Questions and Answers on a Minibinder for a Bacterial Peroxiredoxin

What is the target? It is a thioredoxin-dependent peroxiredoxin from bacteria, possibly a single domain of the full protein. Enzymes of this family use a reactive cysteine to break down peroxides.

Target sequence: MTERSAEVAQPPVPAAGDQAPDVALPDERGTIHRLADERGRWVVLYFYPEDDTPGCTTEACQFRDAHEEINDRGAEVWGISPDGAASHAAFRSKFNLPFTLLSDEDHSVSNRYGAWRLKNNYGREYMGIQRSTFLVDPTGRIAHVWPKVKADGHAADVLATLEAARSAYPA

What does the work begin with? A minibinder of 75 residues, which serves as the current lead at the outset.

Starting binder sequence: QDYYFDYRQYPGLRELVEQVRALDPRFDLRRPYRSLARFFKRNRRLFRRFRRRMRRGGSESPVFWDDFFEQFEDE

Folding the sequences together gives this model.
Amino acid sequence: MTERSAEVAQPPVPAAGDQAPDVALPDERGTIHRLADERGRWVVLYFYPEDDTPGCTTEACQFRDAHEEINDRGAEVWGISPDGAASHAAFRSKFNLPFTLLSDEDHSVSNRYGAWRLKNNYGREYMGIQRSTFLVDPTGRIAHVWPKVKADGHAADVLATLEAARSAYPA
Amino acid sequence: QDYYFDYRQYPGLRELVEQVRALDPRFDLRRPYRSLARFFKRNRRLFRRFRRRMRRGGSESPVFWDDFFEQFEDE
């Protein structure tokens, strides 16, 4: 039971204005997506616990429904979870998700974003993903942070925030 | 929002819906998410009991149940 009695050191959640921690993760086809390659574009990075769960499905489907509008504002959507390629491929196919899903199986990227956290469930503790979202601007800096997300309604909030952030962004 | 996921595809959720329906004669099968939300809002002690039991039950992962029940948490 030693793991339950020891806390994993947790980096703080990055703040608006910080350089976004590096991301280099495979999609369901094994292609590595690198945040550093996305300069000149906005990136919506969202961390979610597990494919094909009710909240994660709601979140993904609402991002799907908003995806064209988000893309029209110069932003990409990347979903990050500990699931592997086969799970992501199935999740994408089942719900017709048009955006990128990336596998963080060792939780290293999630940990750098403060999303890999100790969770509590009636006297049992486990490590898991805190649903959170980061808006990254075209220079690679964090423009906005949602450190604890409720899935329903989140994609619309992100779209509105993206519009506001773009309006404030120097030309 | 019921079009985002179909509880019938998840054995544990099917079981949960059957159990709540047995306790709530107003449960509307056409709107199961809304019916669950109303029931759990009105019955916070039963909500906590269902949450605890389903996480122990093993049909779905603990992550699945945490994610599901978070939708019905107040604040």

How does the starting design sit? Two stretches of the binder do most of the touching. Near its front end, a loop lays Tyr4 on the target's Thr58, Cys61 and Gln62, and Phe5 on the target's Pro54, while Gln9 hydrogen-bonds to the target's Lys94 and Tyr10 to its Asp52. Near the other end, helix 4 sets Val63, Phe64, Asp67 and Phe68 against the target's 49–56 stretch, with Asp67 also forming a salt bridge to the target's Arg131, and Asp66 hydrogen-bonds to the target's Tyr126. Between them, helix 3 brings Arg51 and Arg55 to the target's Tyr122 and Asn121.

How firm is all this? The structures and the binding outcomes alike are computed estimates, and only experiments could confirm them.

Could D67Y boost the avidity of the binder for the target?

Result: No, it is predicted to reduce binding, and by a large margin. In the current lead, Asp67 on helix 4 hydrogen-bonds to the target's Thr53 and to the backbone of Gly55 and Cys56, and pairs with the positive charge of Arg131. The mutant's complex is not modelled with confidence, so its new contacts cannot be read. A likely reason is that tyrosine has no negative charge to offer Arg131. Asp67 stays.

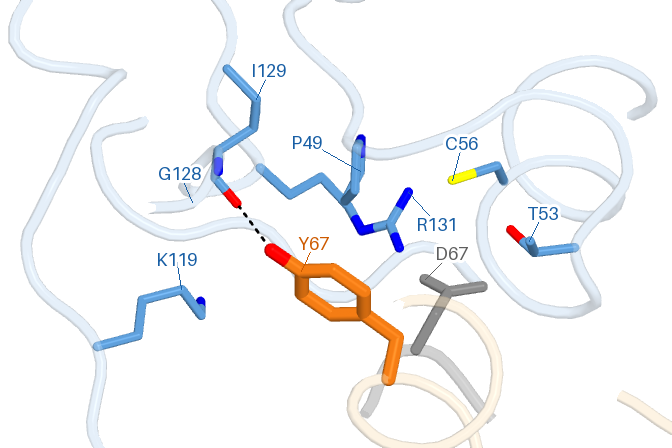
Close-up of D67Y, with the old side chain gray, the new one orange and the target's Pro49, Thr53, Cys56, Lys119, Gly128, Ile129 and Arg131 blue. Here and below, any dashes link polar atoms that lie close in one sampled model; the discussion ignores those that don't recur across predictions.

Give me a call on F68R: keep, cut, or indifferent?

Result: Cut; predicted binding worsens greatly. Phe68, one step along helix 4, rests its ring on the target's Pro54. With arginine there, the model again gives no trustworthy placement, so what the new side chain does is unknown. The loss fits the swap of a greasy ring for a charged chain beside a nonpolar proline, though that is an inference. Phe68 remains in the current lead.

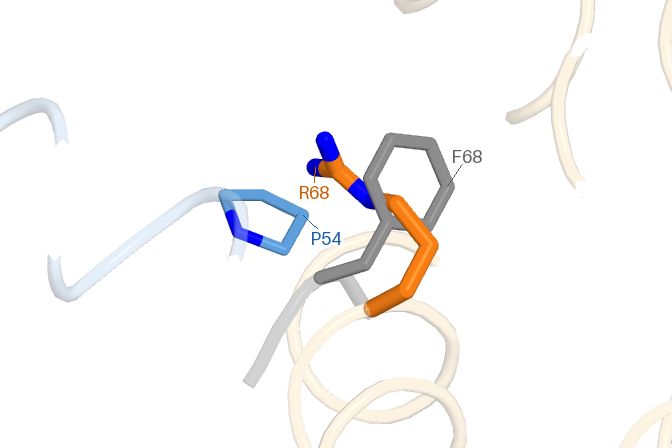
Close-up of F68R, with the target's Pro54 drawn.

Tell me what F64Y does to affinity for the target.

Result: It leaves predicted affinity about unchanged. Phe64 on helix 4 packs against the target's Thr53 and Pro54, and Tyr64 packs against the same two residues. Tyrosine keeps the aromatic ring and adds a hydroxyl, which probably explains why so little shifts. With no gain to show, the mutation is not carried forward.

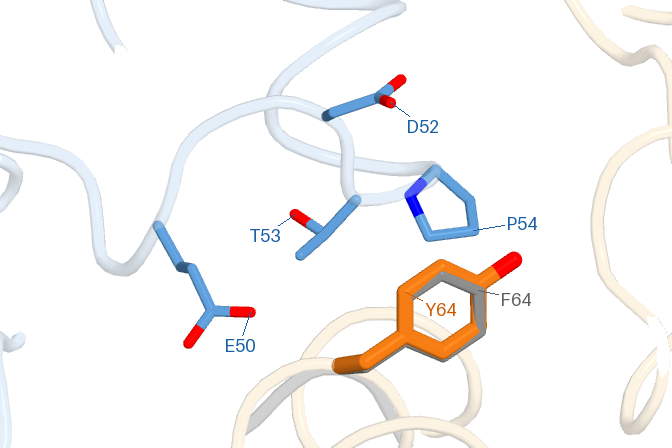
Close-up of F64Y, with the target's Glu50, Asp52, Thr53 and Pro54 drawn.

Suppose someone swapped in D67L. Would that be an upgrade for binding?

Result: No, a predicted downgrade. This mutant does have a readable pose. Leu67 packs on the target's Pro49 and Thr53, but the hydrogen bonds to Thr53, Gly55 and Cys56 and the salt bridge with Arg131 are all gone. Leucine is nonpolar and can replace none of them, which likely accounts for the drop. The current lead keeps Asp67.

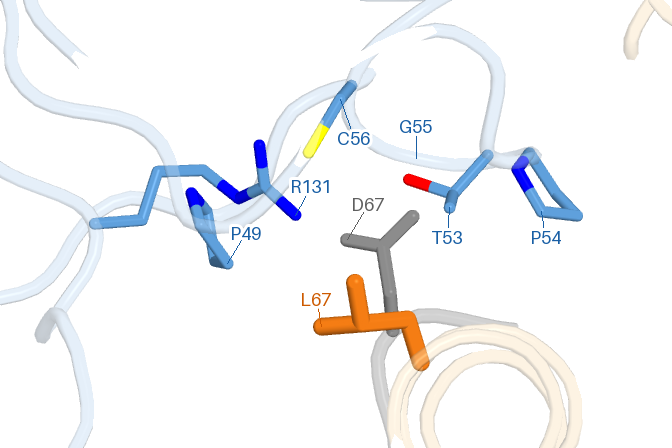
Close-up of D67L, with the target's Pro49, Thr53, Pro54, Gly55, Cys56 and Arg131 drawn.

Does the Y3M variant outperform the current lead at binding?

Result: Yes, it is predicted to outperform it. Residue 3 lies in the front loop, just ahead of Tyr4 and Phe5, and neither the old tyrosine nor the new methionine holds a steady contact with the target. The contacts therefore do not explain the gain. Y3M is carried forward, and the current lead now has Met3.

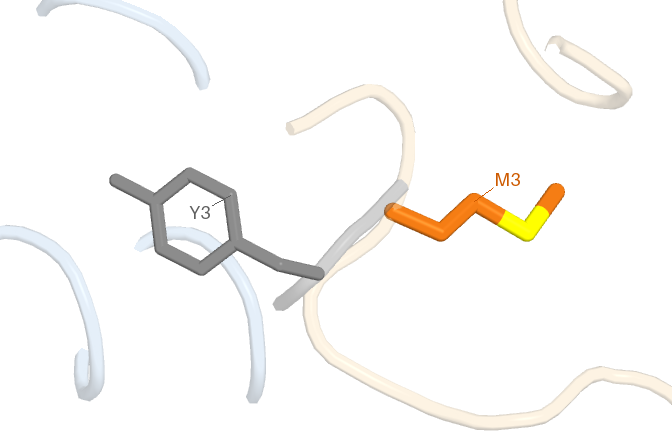
Close-up of Y3M, the old binder laid onto the new pose, with no target residue close enough to be drawn.

Could E15A boost the avidity of the binder for the target?

Result: No, binding is predicted to stay level. Glu15 is on helix 1 and has no steady contact with the target, and Ala15 has none either. Removing a charge that meets nothing on the target would be expected to matter little. The mutation is left out.

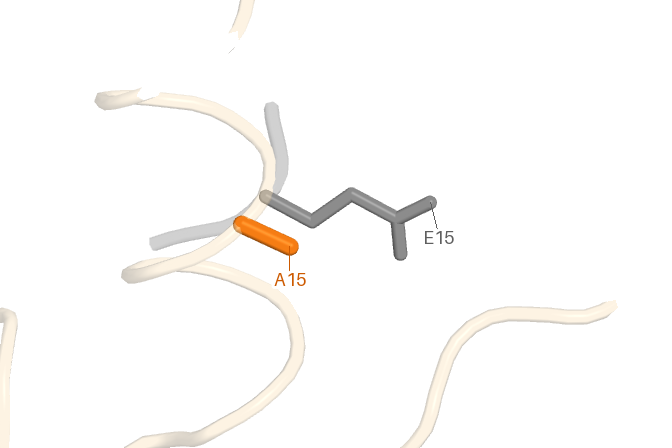
Close-up of E15A, with no target residue close enough to be drawn.

Give me a call on Y10E: keep, cut, or indifferent?

Result: Cut; predicted binding worsens greatly. In the current lead, Tyr10 in the front loop packs on the target's Asp52 and hydrogen-bonds to both Asp52 and Lys94. Glu10 holds neither. Nearby, Tyr4 loses its hydrogen bond to Gln62, Phe5 its packing on Thr57 and Gln9 its hydrogen bond to Lys94, while Gln71 gains only packing on Gly55. Glutamate lacks the aromatic ring and would put a negative charge near Asp52, a plausible source of the trouble. Tyr10 stays.

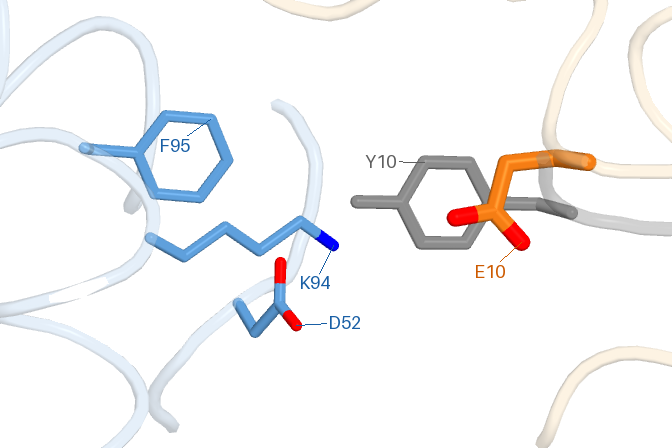
Close-up of Y10E, with the target's Asp52, Lys94 and Phe95 drawn.

Tell me what F5L, V63N and F68W together do to affinity for the target.

Result: They lower it, by prediction. Yet the contacts at the three sites look much the same. Leu5 still packs on the target's Pro54, Thr57 and Phe95, as Phe5 does. Asn63 still packs on Glu50 and adds a hydrogen bond to it. Trp68 still packs on Pro54. The one listed loss is elsewhere, Tyr4's hydrogen bond to Gln62. The contacts explain the result poorly, and the mutant cannot say which mutation is to blame. None is carried forward.

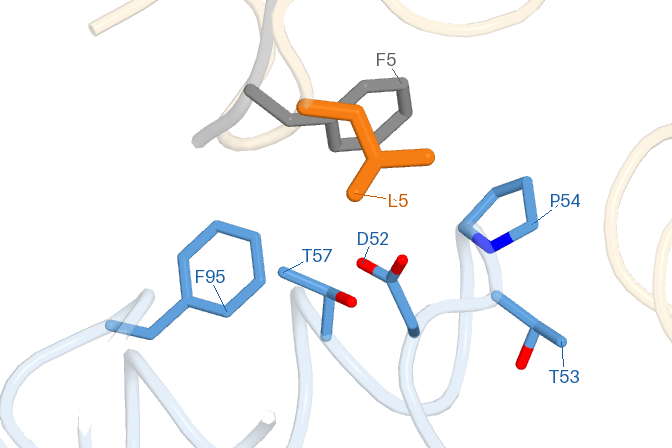
Close-up of F5L, with the target's Asp52, Thr53, Pro54, Thr57 and Phe95 drawn.

Suppose someone swapped in Y4S, R52K and Q71M. Would that be an upgrade for binding?

Result: No, a predicted downgrade. Tyr4 in the front loop packs on the target's Thr58, Cys61 and Gln62 and hydrogen-bonds to Gln62, whereas Ser4 only grazes Cys61. On helix 3, Arg52 has no steady contact and Lys52 makes a faint one with Tyr122. On helix 4, Gln71 lightly brushes several residues, and Met71 packs on Pro54. Phe5 also loses its packing on Phe95. The small serine gives up the most visible contact, but with three mutations made together the blame cannot be assigned. All three are dropped.

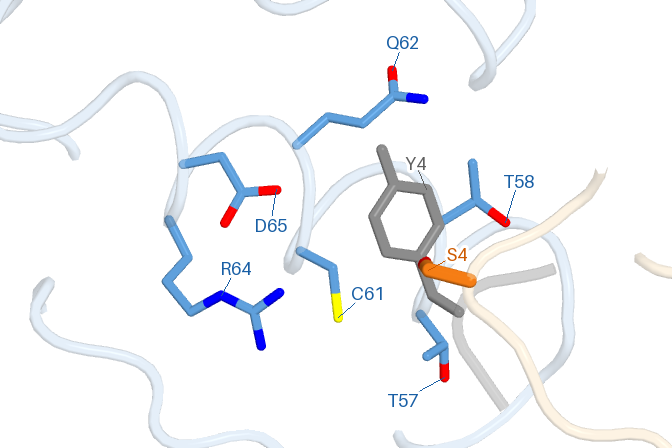
Close-up of Y4S, with the target's Thr57, Thr58, Cys61, Gln62, Arg64 and Asp65 drawn.

Does the Y10T variant outperform the current lead at binding?

Result: No, it is predicted to underperform by a wide margin. Like glutamate at this position, threonine makes no steady contact with the target, so the links from Tyr10 to Asp52 and Lys94 vanish. Tyr4's hydrogen bond to Gln62 and Gln9's to Lys94 go too. Threonine has a hydroxyl but is uncharged, so charge alone cannot explain both failures; the missing aromatic ring is the likelier common cause. The current lead keeps Tyr10.

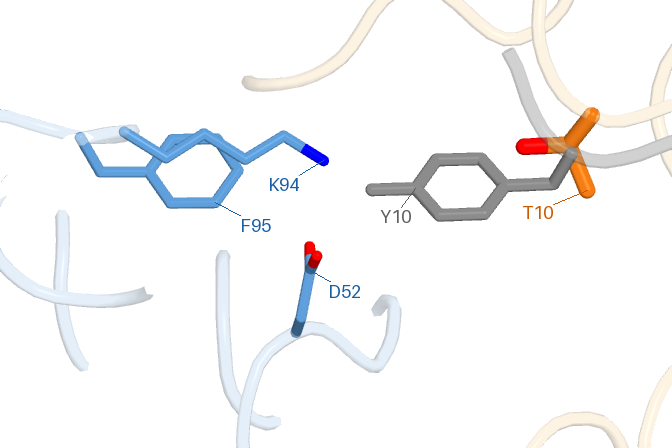
Close-up of Y10T, with the target's Asp52, Lys94 and Phe95 drawn.

Could L13V boost the avidity of the binder for the target?

Result: No, it is predicted to reduce binding, and greatly. Leu13 is on helix 1 and has no steady contact with the target, and nor does Val13. Elsewhere Tyr4 loses its hydrogen bond to Gln62 while Gln71 gains packing on Gly55, changes that look too small for such a fall. Valine is smaller than leucine, so the harm may come through the binder's own fold, but the contacts do not settle it. Leu13 stays.

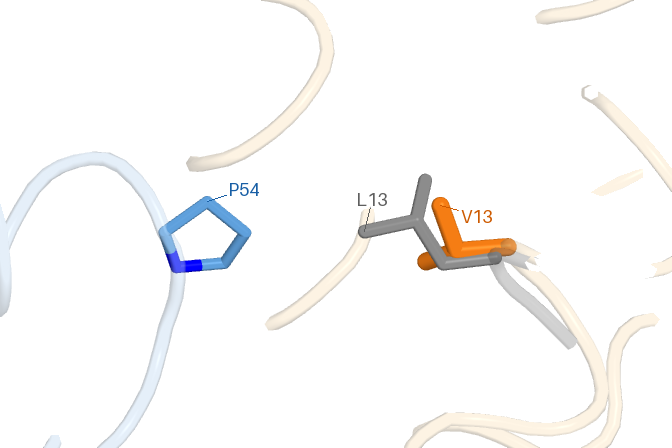
Close-up of L13V, with the target's Pro54 drawn.

Give me a call on F5S: keep, cut, or indifferent?

Result: Cut; predicted binding worsens. Phe5 packs on the target's Pro54, Thr57 and Phe95, and Ser5 keeps only Phe95. Met3 now packs on Pro54 and Val63 on Pro49, but Tyr10 loses its hydrogen bond to Lys94. Serine is small and polar, so it probably covers this largely nonpolar patch less well. The current lead keeps Phe5.

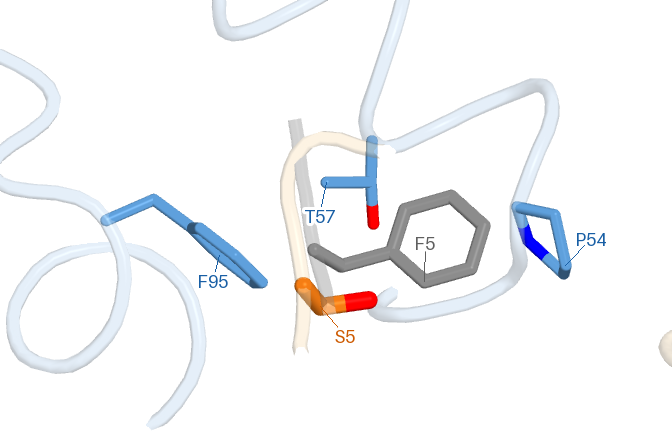
Close-up of F5S, with the target's Pro54, Thr57 and Phe95 drawn.

Tell me what Q9Y does to affinity for the target.

Result: It lowers it, by prediction. Gln9 in the front loop hydrogen-bonds to the target's Lys94, and Tyr9 finds no steady contact at all. Losing that polar partner for a charged lysine probably contributes to the decline. The current lead keeps Gln9.

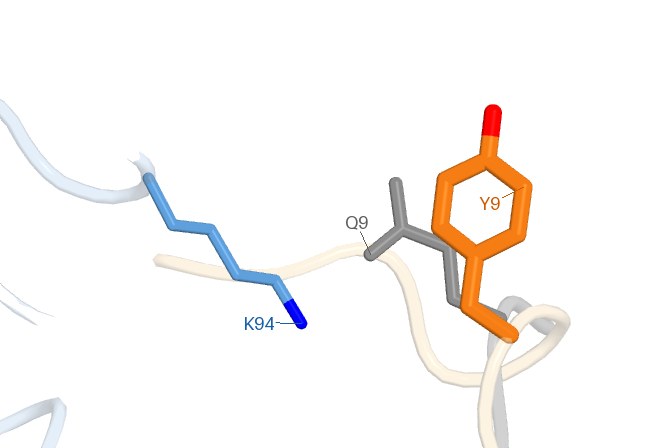
Close-up of Q9Y, with the target's Lys94 drawn.

Suppose someone swapped in F5W, Q9E and R55I. Would that be an upgrade for binding?

Result: Yes, a predicted upgrade. Trp5 still packs on the target's Pro54 and Thr57, loses Phe95, and adds hydrogen bonds to Thr58 and to the backbone of Pro54. Glu9 turns the hydrogen bond with Lys94 into a salt bridge. On helix 3, Ile55 packs on Asn121 and Tyr122 as Arg55 does, and its backbone hydrogen-bonds to Arg124. Gln1 and Arg52 gain contacts with Thr58 and Tyr122, while Tyr4, Tyr10 and Ser61 each lose a hydrogen bond. The opposite charges of Glu9 and Lys94 plausibly help, but the three mutations are not separated. All three are carried forward.

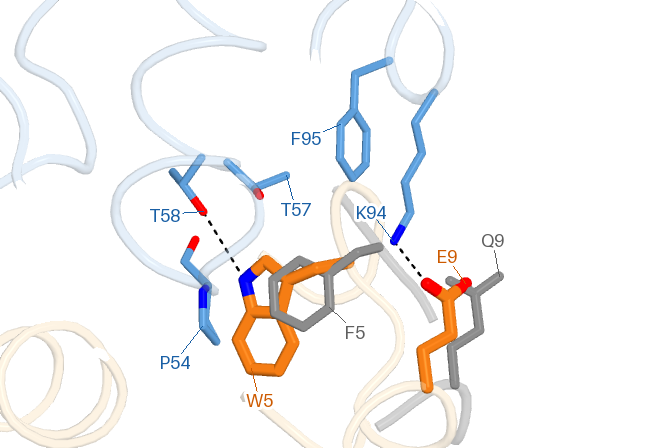
Close-up of F5W and Q9E, with the target's Pro54, Thr57, Thr58, Lys94 and Phe95 drawn.

Does the R14Q variant outperform the current lead at binding?

Result: No, they are predicted to perform about alike. Residue 14 is on helix 1, without steady target contact as arginine or as glutamine. Elsewhere, Tyr4 gains a hydrogen bond to Asp65 and the backbone of Glu73 one to Lys150, while Gln1 loses its contacts with Thr58. These gains and losses may roughly offset each other. The mutation is not adopted.

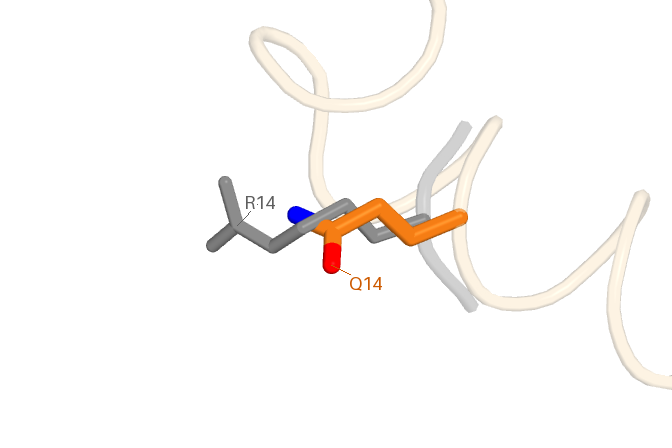
Close-up of R14Q, with no target residue close enough to be drawn.

Could L36F boost the avidity of the binder for the target?

Result: Yes, it is predicted to boost binding. Residue 36 is on helix 2 and has no steady contact with the target, before or after. The shifts are in the front loop: Met3 packs on Asp152 and its backbone hydrogen-bonds to Thr58, and Tyr4 hydrogen-bonds to Asp65, while Gln1 leaves Thr58 and Trp5 leaves Thr57. Any effect of the larger phenylalanine must be indirect, and the contacts do not show how it arises. L36F is carried forward.

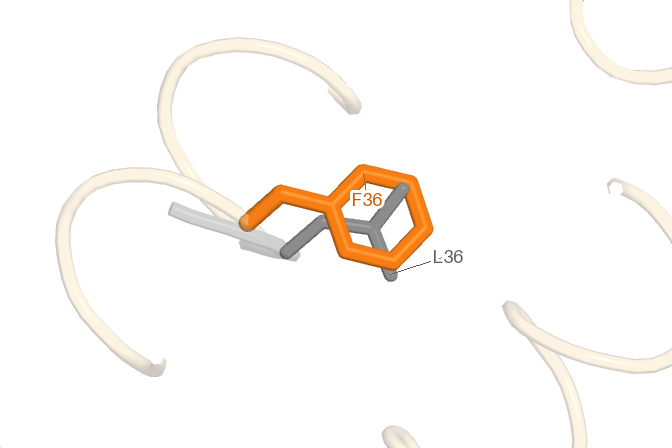
Close-up of L36F, with no target residue close enough to be drawn.

Which design comes out best overall? The one carrying Y3M, F5W, Q9E, R55I and L36F together, which is predicted to bind far better than the starting design.

Best design sequence: QDMYWDYREYPGLRELVEQVRALDPRFDLRRPYRSFARFFKRNRRLFRRFRRRMIRGGSESPVFWDDFFEQFEDE

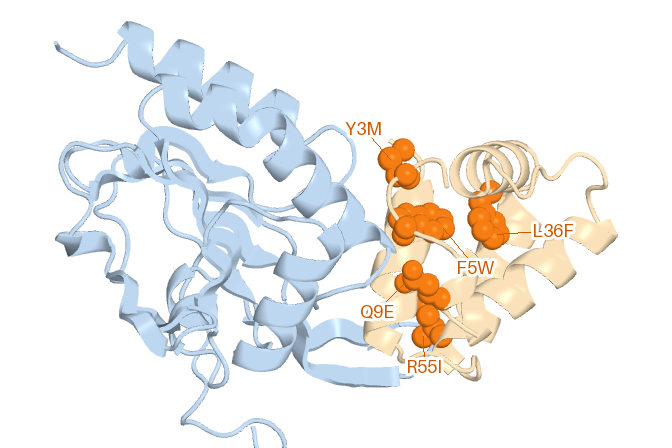
The whole final complex, with the target pale blue, the binder pale orange and the side chains that differ from the start shown as orange spheres.

What does this target want from a binder? The predictions favor an acid at position 67, where aspartate reaches Thr53, Gly55, Cys56 and Arg131; tyrosine and leucine both do worse there. In the final model Asp66 and Glu70 also form salt bridges, with Lys119 and Arg131, though neither position was varied.

Around Pro54, the predictions favor aromatic side chains. Position 64 takes phenylalanine or tyrosine about equally well. Position 68 holds phenylalanine and does badly with arginine, while tryptophan was tried only in a losing group, so its own effect is open. At position 5, serine alone does worse; leucine sits in a losing group and tryptophan in a winning one, which leans towards a large aromatic without proving it.

Position 10 calls for tyrosine beside Asp52 and Lys94, since neither glutamate nor threonine holds on there. Position 9 wants a polar or acidic partner for Lys94: glutamine serves, tyrosine does not, and glutamate makes a salt bridge, though its benefit was never isolated. Tyrosine at position 4 covers Thr58, Cys61 and Gln62, and serine loses most of that, again within a group. Isoleucine at 55 suits Asn121 and Tyr122 in the model, with the same caveat.

What should be avoided? The predictions speak against losing the acid that faces Arg131, putting a charge on Pro54, and shrinking the side chains at 5 and 10. They also warn against ignoring residues that make no steady contact with the target: the changes at 3 and 36 are predicted to help, the one at 13 to do great harm, and those at 14 and 15 to matter little.